Biochemist: This site on ALG13, a subunit of UDP-N-acetylglucosamine transferase, mixes greasy leucines, prolines and a phenylalanine with charged side chains. How does a small helical binder cover the former while accommodating the latter?

The target is: MARVFVTVGTTEFDKLVRTVTSTDVLRTLSSRGYREMVLQIGAGKTEPPTGTVEGVAVRWFRSKPSIAEDMAAADLVIGHAGAGTCLEALRAGRALVVVTNTTLMDNHQAELAGRLAADGHLLHCVCETLRDTLAEMDLSQLRPLPPADPTPFAEHLERRLGLR

The starting minibinder, 83 residues long, is: GAKEELKEIKDLFIDFLEPYIKSDDPKIRRGAKIARGKIKAIYRESLDHIDRSPGDTPEQSEKFVALTAQLMLDIAWIMVFRN

The two are predicted to dock like this:
């Protein structure tokens, strides 16, 4: 069974929670073969449904000590633009759609997601375009994120420790 | 402990970013400033995580510190070096 993991981290993003559990989006996900949705709603006040809606079994939680199992079980991650969320999903090799919140949006969150999207590592949209993004996406074209090059930082540490 | 290690790692990354924050290249300068802000936010979130994990073994805490450091490295790499 294909599973969607939706996460807003520990923050509040009720618009995403409402959008992703709307009839339009759940029908779109079901038509693409997704049968389960697990949501981390963080500090949000919107409690999504529990049970099967539009052919998708929906459940939710606020937070856990670790979401690593949820990331590993997901065939698709839909997340807020937090750097930790994005990188955890990509390092776990998960297909990722990042949704920005116009009320919480700032330049550095948009810039990180934008750079990753421009390099083909994730899809980036807003709540208003989420349904269309999910309907039109081709996840097979997403590129794995390569390991970071540690060399500049390692050389910095050597200079700091070795040049005294 | 883990909180002291995270502070030292965060400070090392901030120090590492300083010449890039002052770069003559506006794209590198902007990326470095964004990376600094995100690394500070990750540090604050990591302290909250430690406070919510009082039952962690020393091994679990060391793993969390290593994963957090890797996240900081990823951020610096993506925002400054990967253009």
């Amino acid at each position: 069974m294909a599973r969607v993991f939706v996460t807003v981290g520990t923050t509040e993003f009720d618009k995403l929670v409402r959008t992703v559990t709307s009839t339009d989006v759940l029908r779109t996900l079901s038509s693409r073969g997704y049968r389960e949705m697990v949501l981390q709603i963080g500090a949000g006040k919107t409690e999504p449904p529990t049970g099967t809606v539009e052919g998708v079994a929906v459940r939710w939680f606020r937070s856990k000590p670790s979401i690593a199992e949820d990331m590993a079980a997901a065939d698709l991650v839909i997340g807020h633009a937090g750097a930790g969320t994005c990188l955890e999903a990509l390092r776990a090799g998960r297909a990722l759609v990042v949704v920005t919140n116009t009320t919480l949006m700032d330049n550095h969150q948009a810039e990180l997601a934008g750079r990753l999207a421009a390099d083909g590592h994730l899809l980036h949209c807003v709540c208003e375009t989420l349904r269309d993004t999910l309907a039109e996406m081709d996840l097979s074209q997403l590129r794995p994120l390569p390991p970071a090059d540690p060399t500049p930082f390692a050389e910095h540490l050597e200079r700091r420790l070795g040049l005294r | 402990g883990a909180k002291e290690e995270l502070k030292e790692i965060k400070d090392l990354f901030i120090d590492f970013l300083e010449p890039y924050i002052k770069s003559d290249d506006p794209k590198i300068r902007r990326g470095a400033k964004i990376a600094r802000g995100k690394i500070k936010a990750i540090y604050r979130e990591s302290l909250d995580h430690i406070d919510r994990s009082p039952g962690d073994t020393p091994e679990q805490s060391e793993k969390f510190v290593a994963l957090t450091a890797q996240l900081m490295l990823d951020i610096a790499w993506i925002m400054v070096f990967r253009n």

Structural biologist: We can compare variants, each made from the best design so far, the parent. All the structures and outcomes come from a predictive model, and none is confirmed by experiment.

Biochemist: The first round is F13->M, in the binder's helix 1. What happens?

Structural biologist: It is predicted to bind far worse. F13 rests against the target's F153, whereas the methionine variant cannot be placed reliably, so its contacts are unknown. A flexible chain may be a poor substitute for ring-against-ring packing.

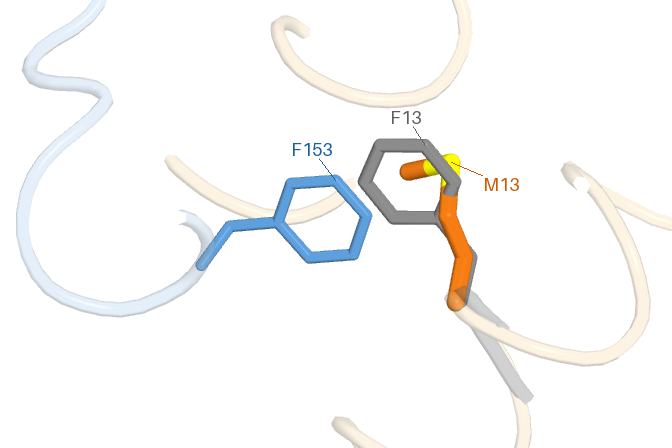
F13->M overlaid on the parent's pose beside target F153, with the old side chain gray, the new one orange and target residues blue. These views use one predicted model apiece and draw its polar contacts as dashes; the discussion ignores those that don't recur across predictions.

Biochemist: What about D15->R, on the same helix?

Structural biologist: Computed binding goes down sharply. D15 hydrogen-bonds to the target's H156 and forms a salt bridge with its R160. The variant has no trustworthy pose, but putting a positive charge opposite R160 plausibly turns attraction into repulsion.

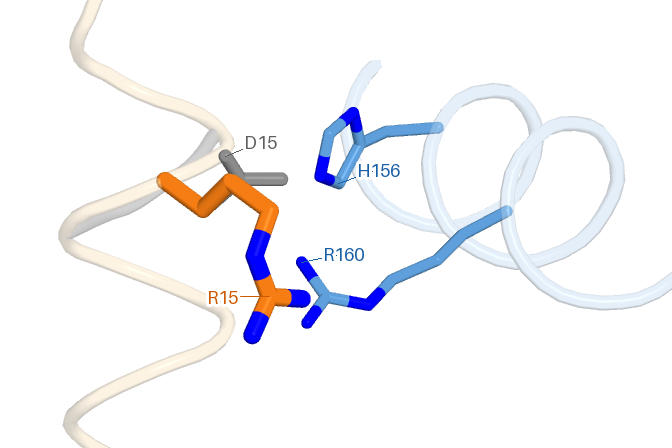
D15->R overlaid on the parent's pose, with target H156 and R160.

Biochemist: And D15->P?

Structural biologist: That is a large predicted loss too. Proline keeps neither polar interaction, and the binder's L12 and I34 lose their contacts with target R160 and H108, respectively. Lacking a backbone amide hydrogen, proline may also distort the helix. D15 stays.

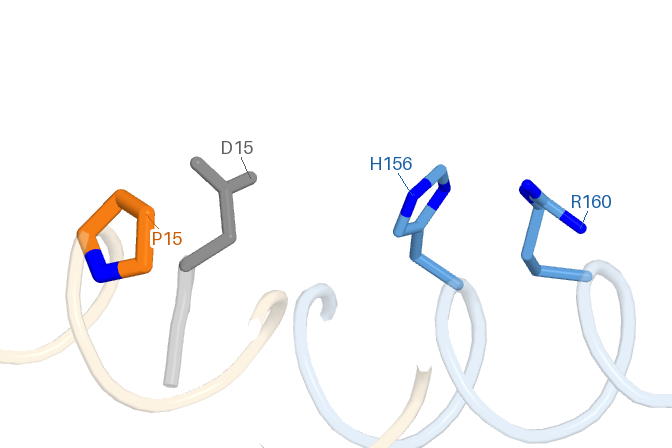
D15->P, with target H156 and R160.

Biochemist: Over in helix 3, how does D74->E fare?

Structural biologist: It is far inferior by the score. D74 lies against the target's L87 and pairs with its R91. Glutamate keeps the salt bridge but leaves L87, and binder L12, I34 and M79 each give up some packing. With the charge unchanged, the extra length is the likely problem.

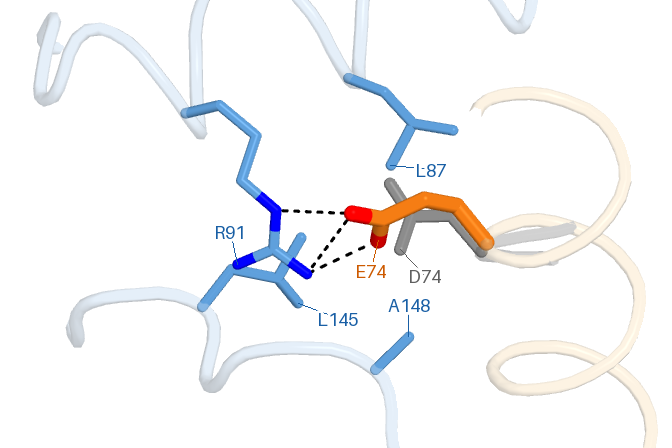
D74->E, with target L87, R91, L145 and A148.

Biochemist: What does I78->A do, also in helix 3?

Structural biologist: It makes the design much less likely to bind, by the model. I78 nestles against the target's L112 and L116, and with alanine the model finds no convincing arrangement. A methyl group probably leaves that hydrophobic patch unfilled. The starting design is still the parent.

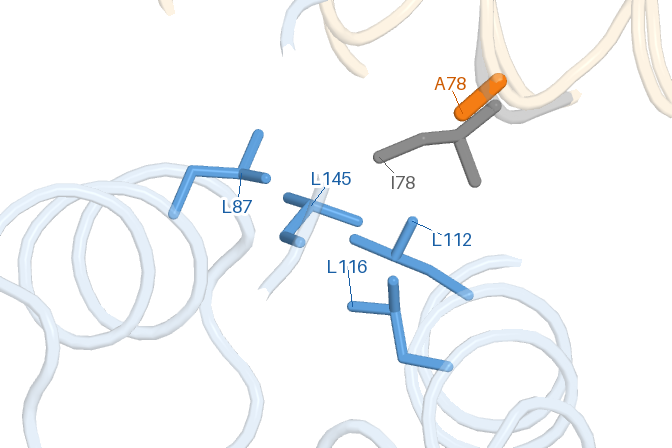
I78->A overlaid on the parent's pose, with target L87, L112, L116 and L145.

Biochemist: How about K38->V, in helix 2?

Structural biologist: It is predicted to bind better and becomes the parent. Lysine touches the target's L112, while valine reaches H108 and Q109 as well. A compact nonpolar group may fit here without the cost of partly burying a charge. The surroundings adjust too: binder I42 meets target A83, binder I78 shifts from target L112 to L87, and binder M79 loses its backbone hydrogen bond to target R115.

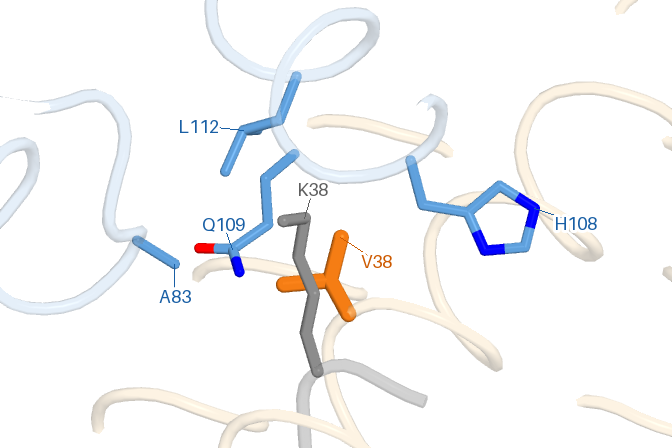
K38->V, with target A83, H108, Q109 and L112.

Biochemist: With V38 in place, what comes of F13->R?

Structural biologist: Computed binding falls steeply. Arginine still lies against the target's F153, though binder L73 comes away from target P150. I infer that touching F153 is not enough, and that a charged group suits this nonpolar spot poorly.

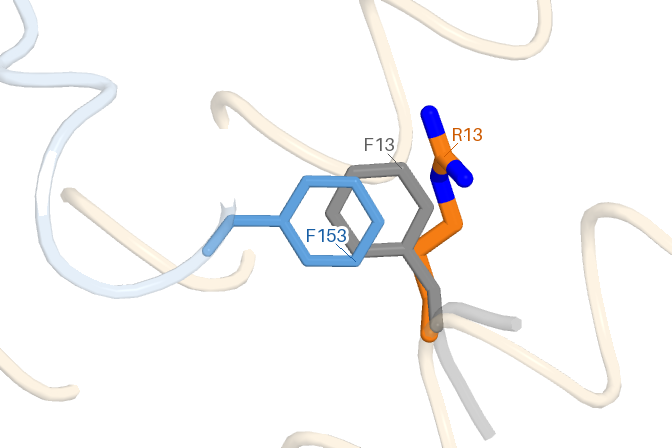
F13->R, with target F153.

Biochemist: And N83->S, at the binder's C-terminus?

Structural biologist: Predicted binding is about the same, so the parent stands. Both asparagine and serine only graze the target's R115, leaving little for this exchange of small polar groups to alter.

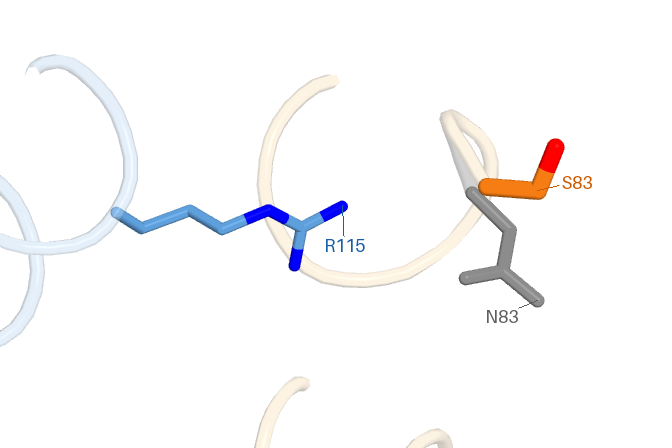
N83->S, with target R115.

Biochemist: What about L47->M, in helix 2?

Structural biologist: It is level with the parent by the score and is not kept. Neither side chain makes lasting contact with the target. Binder R82 no longer sits near the like-charged target R143, but that brings no evident benefit.

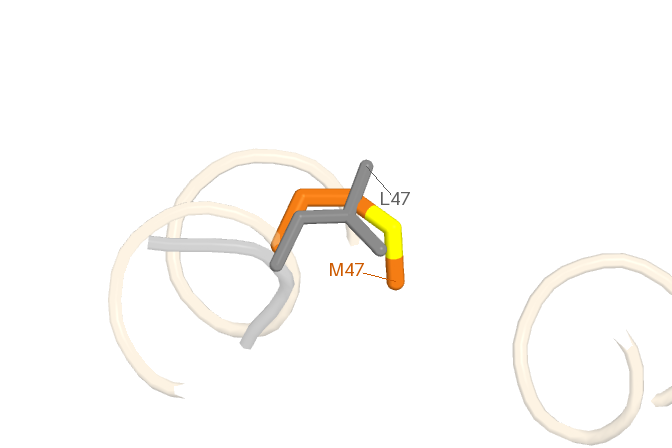
L47->M, with no target residue near enough to draw.

Biochemist: Back in helix 1, how does F13->I do?

Structural biologist: It is predicted to bind worse. Isoleucine keeps the contact with target F153, but binder I42, L73 and I75 lose packing, and binder K27 approaches the similarly positive target R115. Taken with methionine and arginine, this suggests that the flat aromatic shape matters beyond simple greasiness. F13 stays.

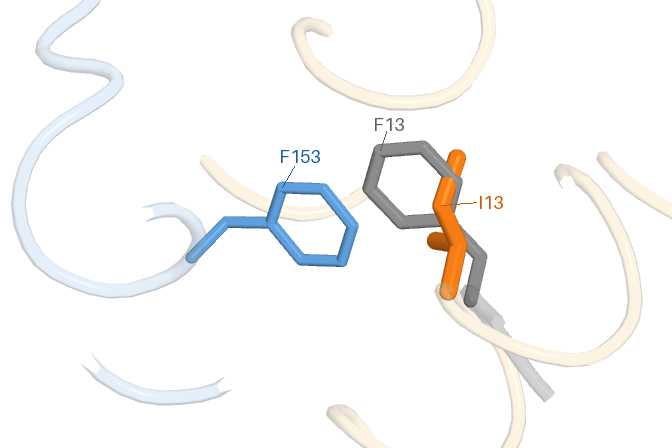
F13->I, with target F153.

Biochemist: What happens with R30->L, in helix 2?

Structural biologist: Computed binding goes down. R30 forms a salt bridge with the target's E111, whereas the shorter, uncharged leucine finds no stable partner. The backbone hydrogen bond between binder R82 and target R115 also disappears.

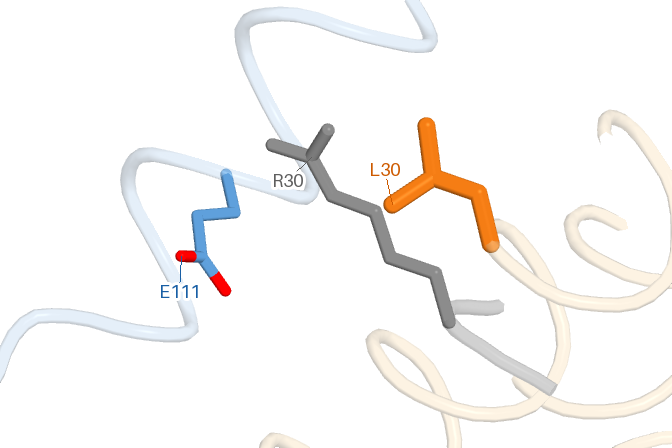
R30->L, with target E111.

Biochemist: And R30->E?

Structural biologist: Another predicted loss. Glutamate holds no steady contact either, binder I34 leaves target H108, and binder I78 and R82 lose their backbone hydrogen bonds to target R115. Repulsion from E111 could contribute, but since neutral leucine also falls short, the missing salt bridge is the simpler explanation. R30 remains.

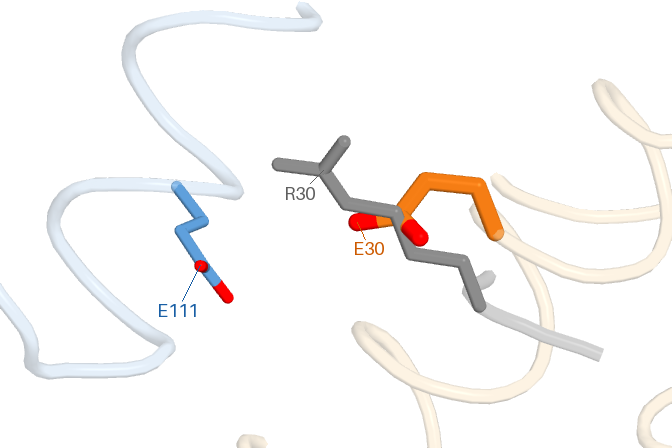
R30->E, with target E111.

Biochemist: How does I75->V fare, in helix 3?

Structural biologist: It is superior by the score, so the parent now carries V38 and V75. Isoleucine presses against the target's L87 and L112, while valine, one carbon smaller, only brushes them. Binder I78 moves from L87 back to L112, so the trimming may let the helix settle more comfortably. Binder R82 also leaves the vicinity of target R143, though that happens with L47->M without a gain. The contacts do not settle the cause.

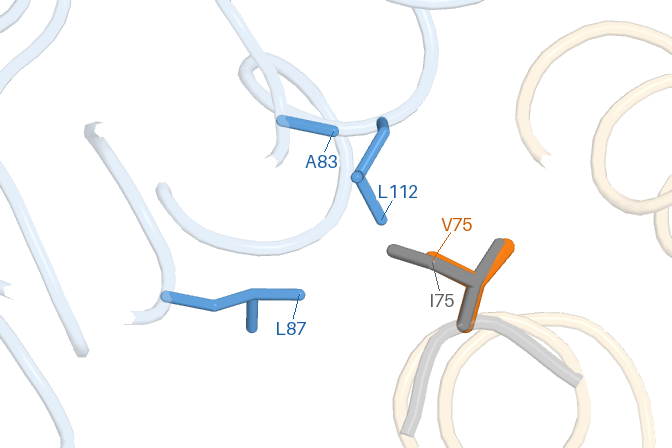
I75->V, with target A83, L87 and L112.

Biochemist: What about L71->N, a helical turn away?

Structural biologist: Computed binding hardly moves, and L71 is retained. Asparagine preserves leucine's contact with target L87 and adds a hydrogen bond to target R91. Among other shifts, binder W77 trades target P146 and P147 for P152, and binder I78 loses target L112. The gains and losses may cancel.

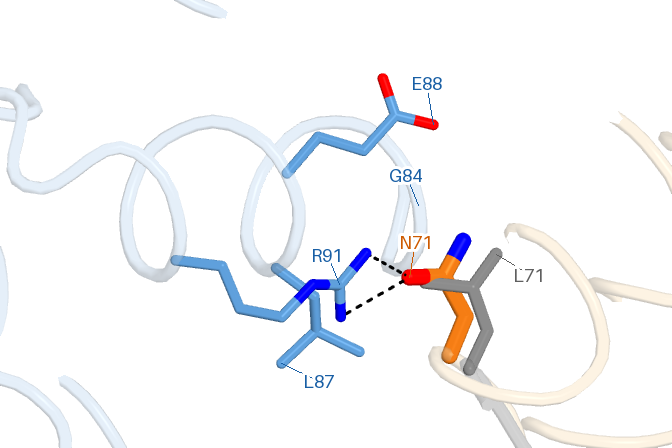
L71->N, with target G84, L87, E88 and R91.

Biochemist: And S53->V, in the loop after helix 2?

Structural biologist: It is about as likely to bind as the parent, by the model. Serine has no consistent partner, while valine meets the target's K64 and P65, and binder H49 and Q60 also reach P65. The added contacts do not explain the flat result, and the edit is not carried forward.

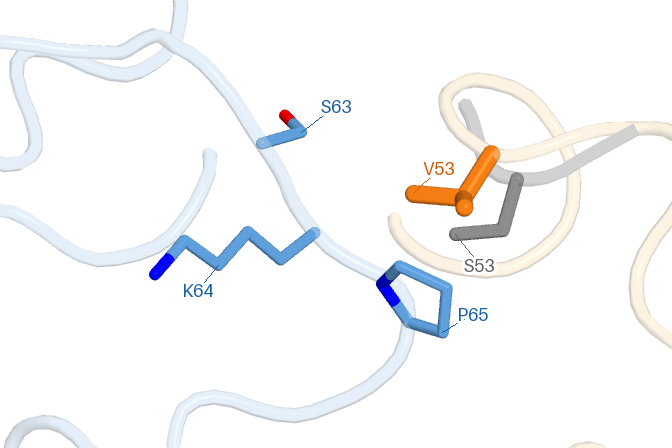
S53->V, with the parent binder overlaid on the new pose beside target S63, K64 and P65.

Biochemist: What does D74->N do, in helix 3?

Structural biologist: Predicted binding is essentially unchanged, so D74 stays. Asparagine still rests on the target's L87, and a hydrogen bond to R91 replaces the salt bridge. Binder L73 also picks up target F153. Compared with glutamate, admittedly on an earlier parent, this suggests that length matters more here than charge.

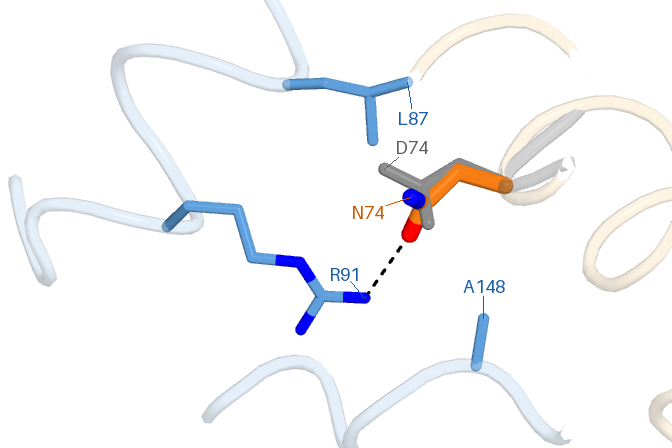
D74->N, with target L87, R91 and A148.

Biochemist: Which design ranks highest overall?

Structural biologist: The one carrying K38->V and I75->V. It is predicted to bind far better than the start, and its interface is modelled with confidence.

Its sequence is: GAKEELKEIKDLFIDFLEPYIKSDDPKIRRGAKIARGVIKAIYRESLDHIDRSPGDTPEQSEKFVALTAQLMLDVAWIMVFRN

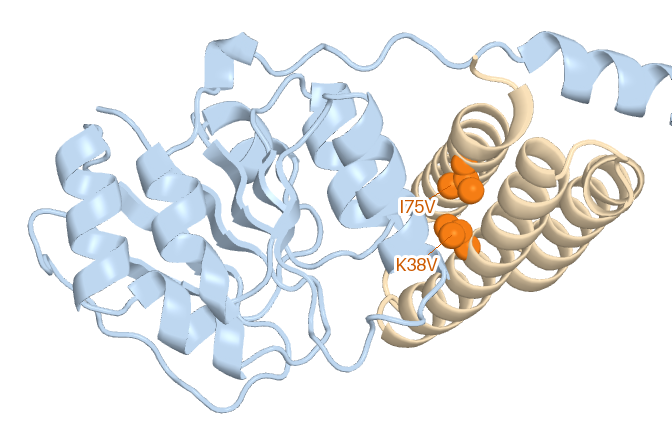
The whole final complex, with the target pale blue, the binder pale orange and the side chains changed by K38->V and I75->V as orange spheres.

Biochemist: So what does this target want from a binder?

Structural biologist: The predictions favor nonpolar side chains of well-matched size and shape: an aromatic ring at binder position 13 against target F153, a substantial aliphatic group at 78 against target L112 and L116, and compact valines at 38 and 75. Binder L12, F16 and W77 also pack in the modelled interface, and R82 pairs with target D119, though no round tests them.

Among polar contacts, they favor aspartate at 15 facing target H156 and R160, arginine at 30 facing target E111, and a short aspartate or asparagine at 74 beside target R91. Binder positions 47, 53, 71 and 83 tolerate the edits tried without a predicted gain. The predictions argue against giving up the ring at 13, placing arginine or proline at 15, removing the positive charge at 30, lengthening 74 or shrinking 78 to alanine.